# Nanobody variants against a bacterial nucleotidyltransferase substrate binding protein

A tryptophan on a helix, offering a broad aromatic ring, is the most distinctive residue of this site on a bacterial nucleotidyltransferase substrate binding protein. The binder is a 115-residue nanobody. All structures and changes in binding described here come from computation, not experiment.

Target sequence: MAEILDLTALDKATASFKVALDEYAKDTSNEFVRDACIQRFEYCYDLAAKMIARYLSMAAANPSEVKEMSFQDKVREAYSQKLLQNSWDVWWVYRDNRNKTSHSYNLNVVLEIMQDIDSFYDEVAYLLHALQTKSKTQGAS

Starting nanobody: QLQLVESGGGLVQAGGSMRLSCAASRNIATSNVGWHRQAPGKQRELVAKIIGEILTYADSVKGRFTISRDNTKNTVYLQMNSLKVEDTAVYYCAARLPGQTPYYWGQGTQVTVSS

Predicted starting complex, target first:
């Protein structure tokens, strides 16, 4: 029986992220919406990384080799498989931004992360659609 | 170990155009490179940046400013059109290299837009 990748959490997180980003665009001084954008960035990043790793493992002849891959190499592989619009030459920025949110952060750090947040949304939305497409072509059993 | 040198600033009339250049001392093709500005009494703000193929602009400059990169010259440009008095500021080039924490900053170039 073919295993089907469960994209429910990523799908919901991506939609929620878009809502927060659209609200933020109306008033970039709104602290509450900005906090929501950061929280949803964290959710989407963690889920995206998880789904990339999960997909590569399911597709690999040897899943343990995927476990040994660095995140950088997983991103490069996902890009080569057309799951991502951009490779590590962009994704290193998203990883740095995610690391910043794992520690205490102030307004300057938050505003710095907000500079890249729309482009990250585009990447996650692309990933979601790419994974949905591959799920369809694999079929349901 | 990255040096950034801005050039191209000066005095320009409102409605005019100007192009800034940021020459890097080494390859910046994979770096996060951008232009920031600081007007008197204001906080430094992002104007435009380029990461890979992704271009980001402050709302106040969208449609008027264009960032571009020539990797063969290790140079990033900011083309500024339809300049307004409120664009008056010191413009700084900044870059961060993959796997490194600090931003590298240029010395800045003054742009003054007269009415």
């Amino acid at each position: 029986m073919a295993e089907i990748l469960d994209l429910t959490a990523l799908d919901k997180a991506t939609a929620s992220f878009k809502v927060a980003l659209d609200e933020y665009a109306k008033d970039t001084s709104n602290e509450f919406v900005r906090d929501a954008c950061i929280q949803r960035f964290e959710y989407c990043y963690d889920l995206a990384a998880k789904m990339i790793a999960r997909y590569l493992s399911m597709a690999a002849a040897n899943p343990s080799e995927v476990k040994e891959m660095s995140f950088q190499d997983k991103v490069r592989e996902a890009y080569s498989q057309k799951l991502l619009q951009n490779s590590w030459d962009v994704w290193w920025v998203y990883r740095d931004n995610r690391n910043k949110t794992s520690h205490s952060y102030n307004l300057n750090v938050v505003l710095e992360i907000m500079q890249d947040i729309d482009s990250f949304y585009d990447e996650v939305a692309y990933l979601l659609h790419a994974l949905q497409t591959k799920s369809k072509t694999q079929g349901a059993s | 170990q990255l040096q950034l040198v801005e050039s191209g600033g000066g005095l320009v009339q409102a409605g005019g155009s100007m192009r800034l250049s940021c020459a890097a001392s080494r390859n910046i093709a994979t770096s996060n490179v951008g232009w920031h500005r600081q007007a008197p009494g204001k906080q430094r703000e992002l104007v435009a940046k380029i990461i890979g193929e992704i271009l980001t602009y402050a709302d106040s400059v969208k449609g008027r400013f264009t960032i571009s990169r020539d990797n063969t010259k290790n140079t990033v440009y900011l083309q500024m059109n339809s300049l307004k008095v409120e664009d008056t500021a010191v413009y700084y080039c900044a870059a961060r290299l993959p796997g490194q924490t600090p931003y590298y900053w240029g010395q800045g170039t003054q742009v003054t837009v007269s009415s």

Numbering is sequential along each chain and follows no antibody scheme; the target's tryptophan is Trp92. Each variant is built on the running best and compared with it, beginning with the starting nanobody.

1. The binder's Arg96, in CDR3, packs against and forms a salt bridge with target Asp96, but lies near the like-charged target Lys100. In the model, does R96F tighten or loosen the complex? Result: It loosens it greatly, and no reliable pose emerges. Losing the salt bridge probably outweighs any relief from repulsion.

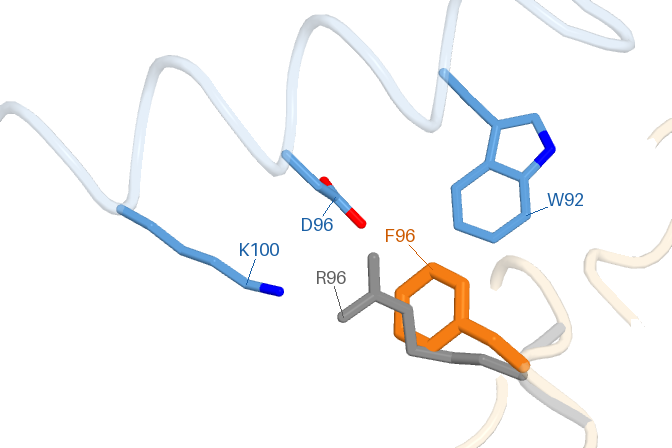
R96F on the earlier pose, with the old side chain gray, the new one orange, and target Trp92, Asp96 and Lys100 blue. Dashes in these pictures mark polar contacts in a single prediction; some don't hold up in repeat predictions, and the text doesn't count them.

2. Gly99 in CDR3 only grazes target Trp92. For predicted binding, is G99L an upgrade or a downgrade? Result: A large downgrade. The nanobody cannot be placed with confidence, so a poor fit for leucine's greasy bulk is only a guess.

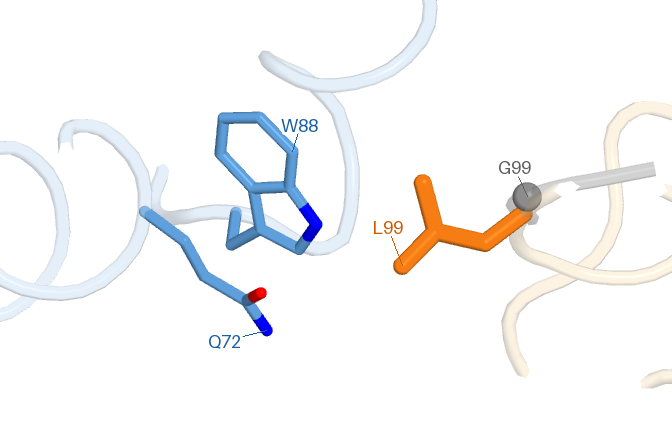
G99L on the earlier pose, with target Gln72 and Trp88.

3. Tyr103 in CDR3 hydrogen-bonds to target Glu112. What is the computed consequence of Y103W? Result: Sharply reduced binding, with no dependable pose. Tryptophan can donate a hydrogen bond, but probably not from where the tyrosine hydroxyl sits.

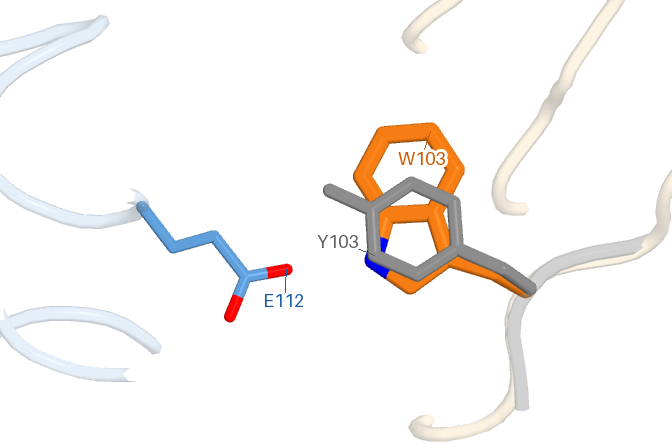
Y103W on the earlier pose, with target Glu112.

4. Pro98 in CDR3 rests against target Trp92. Suppose P98I is present: is the nanobody predicted to become a poorer binder? Result: Yes, a much poorer one, and its placement is uncertain. In this sequence, the loop may depend on proline's rigidity.

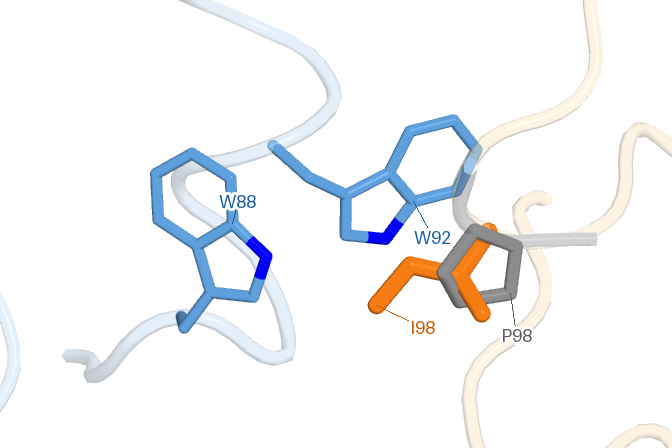
P98I with target Trp88 and Trp92.

5. Ser31 in CDR1 and Gly99 in CDR3 each brush target Trp92. Is the variant with S31I and G99L modelled as stronger or weaker than the running best? Result: Much weaker, without a trustworthy pose. G99L is damaging alone, so the effect of S31I remains unknown.

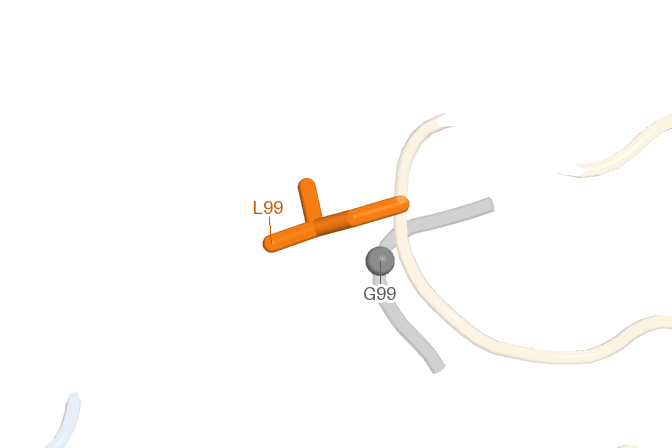
The G99L replacement on the earlier pose, with no target residue near enough to draw.

6. Thr30 in CDR1 makes a backbone hydrogen bond with target Trp92, while Ile51 in CDR2 lies against target Val90 and Val93. Do T30D and I51N together tighten or loosen the modelled complex? Result: They loosen it greatly, leaving no clear binding arrangement. Polar asparagine plausibly suits the two valines poorly, but the added charge at binder position 30 may also contribute.

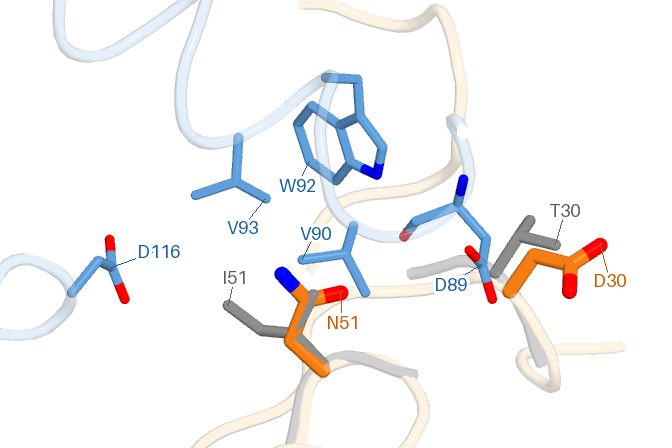
I51N and T30D on the earlier pose, with target Asp89, Val90, Trp92, Val93 and Asp116.

7. Y103F removes the hydroxyl from the binder tyrosine that bonds to target Glu112. For predicted binding, is this an upgrade or a downgrade? Result: A large downgrade, with no convincing pose. Since the ring is preserved, the hydroxyl appears to be what matters.

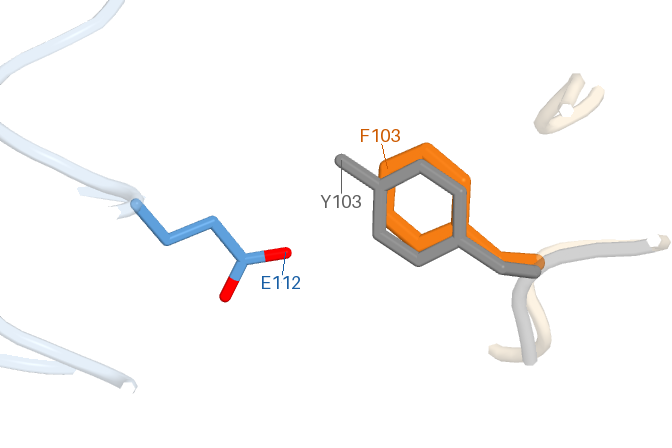
Y103F on the earlier pose, with target Glu112.

8. Asn32 in CDR1 packs against target Trp92, which the binder's Gly99 hardly reaches. What is the computed consequence of N32L with G99N? Result: Greatly enhanced binding, and this variant becomes the running best. The binder's Leu32 packs against the tryptophan, and its Asn99 hydrogen-bonds to target Arg95. A nonpolar partner for the ring and a new polar link could both help, but neither replacement is tested alone.

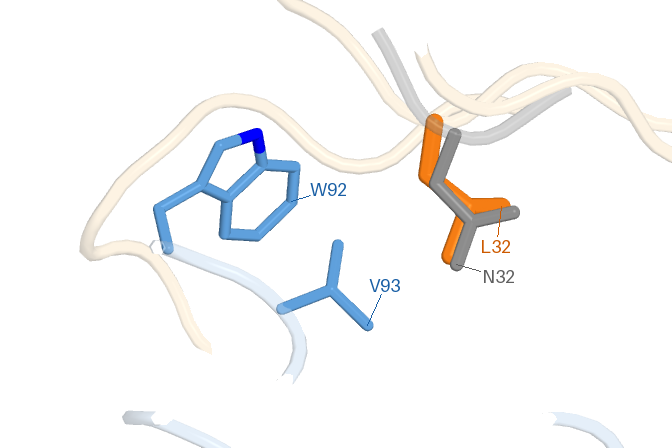
N32L with target Trp92 and Val93.

9. The binder's Arg96 now leans on target Trp92 while pairing with target Asp96, and its Tyr103 still bonds to target Glu112. With R96S and Y103F, is a poorer binder expected? Result: Yes, a far poorer one that the model cannot position reliably. Each replacement removes a partner for a target carboxylate, a likely cause, though their shares cannot be separated.

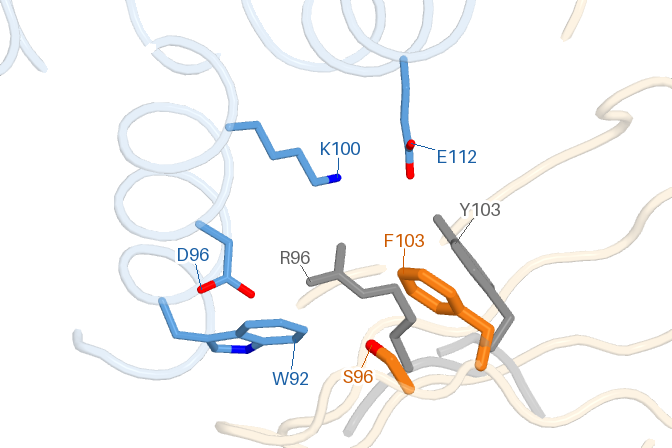
R96S and Y103F on the earlier pose, with target Trp92, Asp96, Lys100 and Glu112.

10. The binder's Ser31 makes only glancing contact with target Trp92. Is the S31A variant predicted to bind more strongly or more weakly than the running best? Result: More strongly, and S31A is carried forward. Alanine also just skims the tryptophan, so the contacts do not explain the gain.

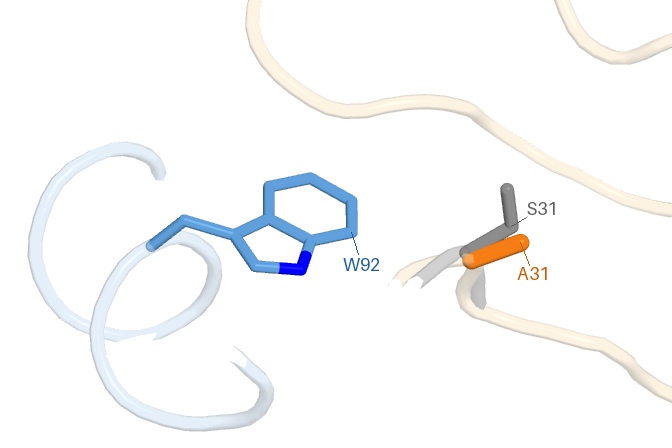
S31A with target Trp92.

11. Y103G removes the whole binder side chain that bonds to target Glu112. Does it tighten or loosen the modelled complex? Result: It loosens it greatly. Gly103 holds no stable contact, and the interface shifts. The binder's Arg96 trades target Asp96 for Asp116, its Lys49 bonds to the backbone of target Gln115 instead of the side chain, and its Ile51 meets target Trp92. The tyrosine seems to help fix the nanobody's orientation.

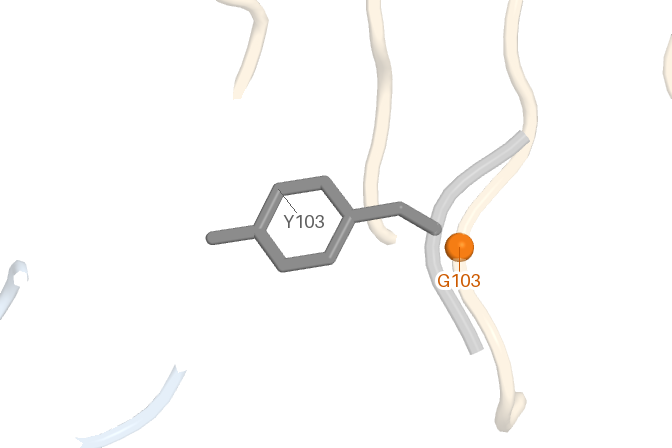
Y103G with the old binder laid onto the new pose and no target residue near enough to draw.

12. Ile54 in CDR2 sits against target Val90 and Ser119. For predicted binding, is I54T an upgrade or a downgrade? Result: A large downgrade. The binder's Thr54 hydrogen-bonds to target Asn86, its Asn99 gains a backbone hydrogen bond with target Asp96, and its Arg96 leaves that aspartate for target Asn97 and Asp116. Target Gln115 loses its packing with binder Leu46 and its hydrogen bond with binder Lys49. The new polar contacts apparently cannot make up for the lost packing and displaced pairings.

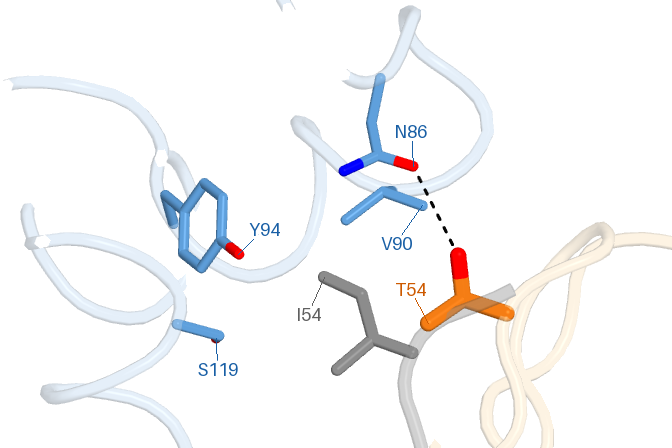
I54T with target Asn86, Val90, Tyr94 and Ser119.

13. The binder's Pro98 still rests on target Trp92, in a nanobody now carrying S31A, N32L and G99N. What is the computed consequence of P98I here? Result: Enhanced binding, making this the running best. Ile98 packs against both Trp88 and Trp92 of the target. The binder's Asn99 gains a hydrogen bond to target Trp88, while its Thr30 loses the backbone bond to target Trp92. The same replacement is harmful in variant 4, so the intervening changes presumably let the loop accommodate isoleucine.

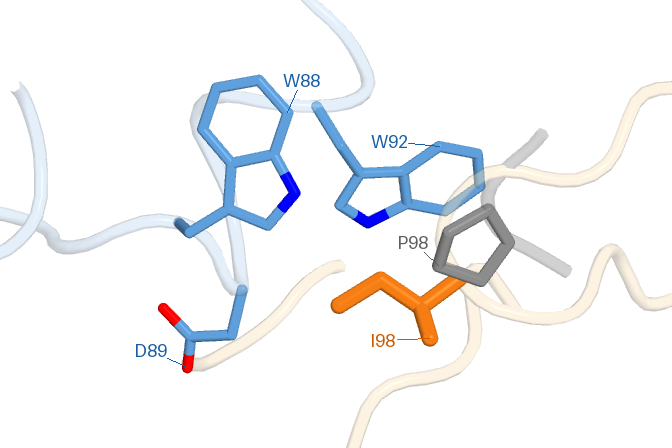
P98I with target Trp88, Asp89 and Trp92.

14. The binder's Asn99 now hydrogen-bonds to target Trp88. Suppose N99T is present: is the nanobody predicted to become a poorer binder? Result: Yes, a much poorer one, with no well-defined pose. Threonine is polar too, but its shorter reach and branching near the backbone may prevent the same bond.

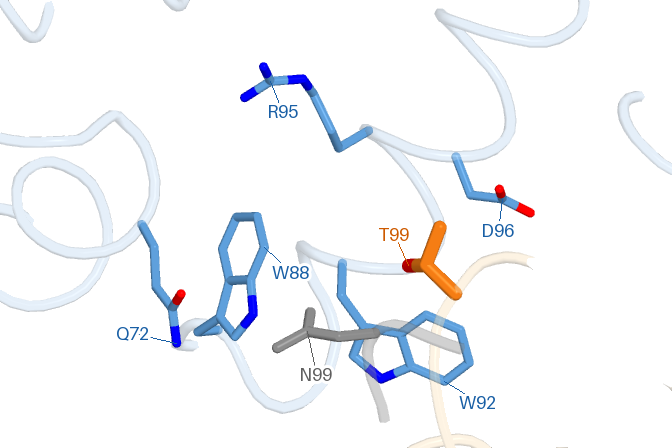
N99T with target Gln72, Trp88, Trp92, Arg95 and Asp96.

15. Lys49 in CDR2 hydrogen-bonds to target Gln115 and forms a salt bridge with target Asp116, while the binder's Arg96 engages target Trp92 and Asp96. Is the variant with K49F and R96S modelled as stronger or weaker than the running best? Result: Far weaker, and its position on the target is unresolved. Removing two positive partners of the target's aspartates is the likely cause, although this variant does not isolate either.

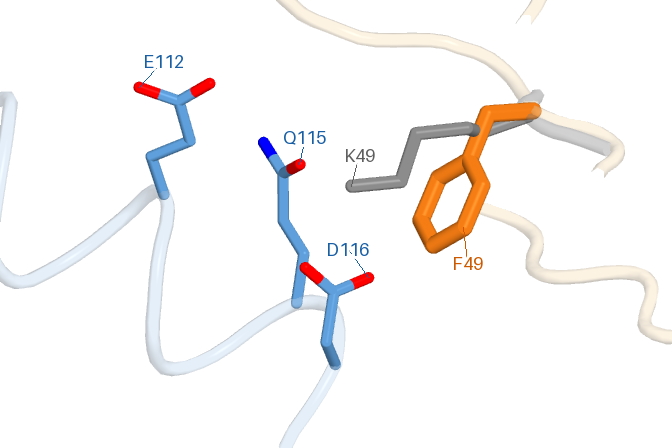
K49F on the earlier pose, with target Glu112, Gln115 and Asp116.

16. The binder's Ile98 contacts target Trp88 and Trp92, and its Gln100 scarcely meets the latter. Do I98P and Q100E tighten or loosen the modelled complex? Result: They loosen it greatly. Pro98 packs against target Trp92 alone, and the binder's Glu100 finds no lasting partner. Its Thr30 regains the backbone bond to target Trp92, but its Asn99 and Tyr103 lose their bonds to target Trp88 and Glu112, respectively. Undoing variant 13 probably accounts for some of the loss, and a negative charge near an acidic surface may add to it.

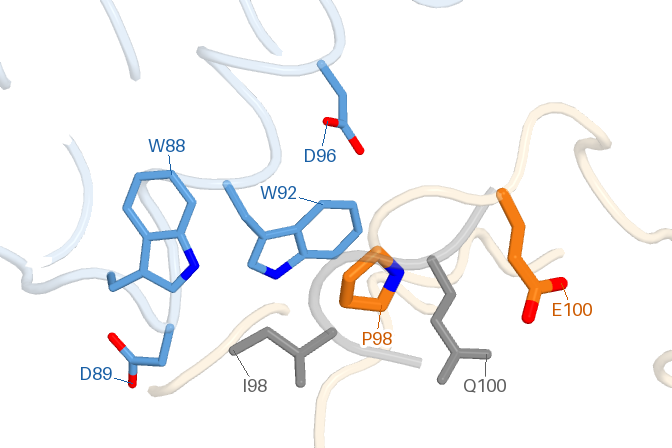
I98P and Q100E with target Trp88, Asp89, Trp92 and Asp96.

17. The binder's Ile98 packs against target Trp88 and Trp92, and its Asn99 bonds to the former. For predicted binding, is I98L with N99S an upgrade or a downgrade? Result: A large downgrade. Leu98 merely grazes target Trp92. The binder's Ser99 packs against and hydrogen-bonds to target Asp96, with which its Gln100 also gains a backbone hydrogen bond. The loop seems to lose its hold on the tryptophans, but either replacement could be responsible.

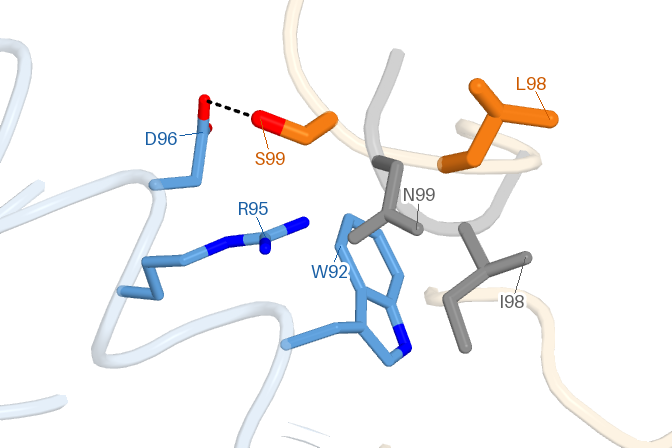
N99S and I98L with target Trp92, Arg95 and Asp96, the old binder laid onto the new pose.

The best design overall is variant 13, which carries S31A, N32L, P98I and G99N. It is predicted to bind far better than the starting nanobody, and its interface is modelled with confidence.

Final nanobody: QLQLVESGGGLVQAGGSMRLSCAASRNIATALVGWHRQAPGKQRELVAKIIGEILTYADSVKGRFTISRDNTKNTVYLQMNSLKVEDTAVYYCAARLINQTPYYWGQGTQVTVSS

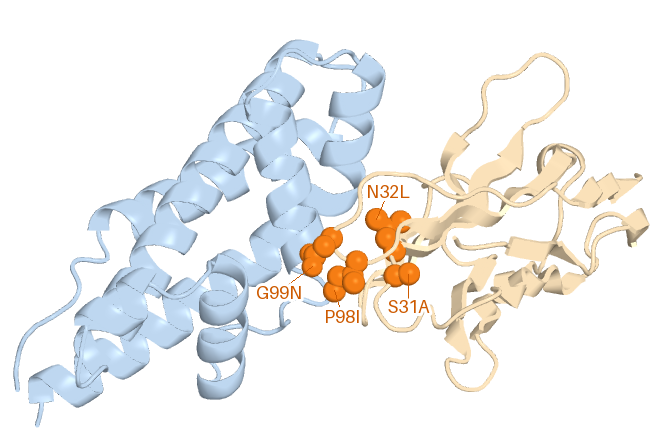
The whole final complex, with the target pale blue, the binder pale orange and the side chains that differ from the start as orange spheres.

Against this target, the predictions favor nonpolar side chains over the tryptophans and valines. The binder's Leu32 covers target Trp92 and Val93, its Ile98 covers target Trp88 and Trp92, and its Ile51 and Ile54 share target Val90. Isoleucine at binder position 98 is favored only once the other three replacements are present. Alanine is preferred to serine at binder position 31, for reasons the contacts leave open.

Around this packing, the predictions favor specific polar partners on the binder: Asn99 for target Trp88, Tyr103 for target Glu112, and positively charged Arg96 and Lys49 for target Asp96 and Asp116, respectively. The binder's Lys49 and framework Leu46 also contact target Gln115. The evidence for binder positions 32, 49 and 51 comes only from paired replacements, and Leu46 is untested. The predictions argue against removing the positive charges or the tyrosine hydroxyl, making the CDR2 isoleucines polar, or assuming that a similar side chain will serve at binder position 98 or 99.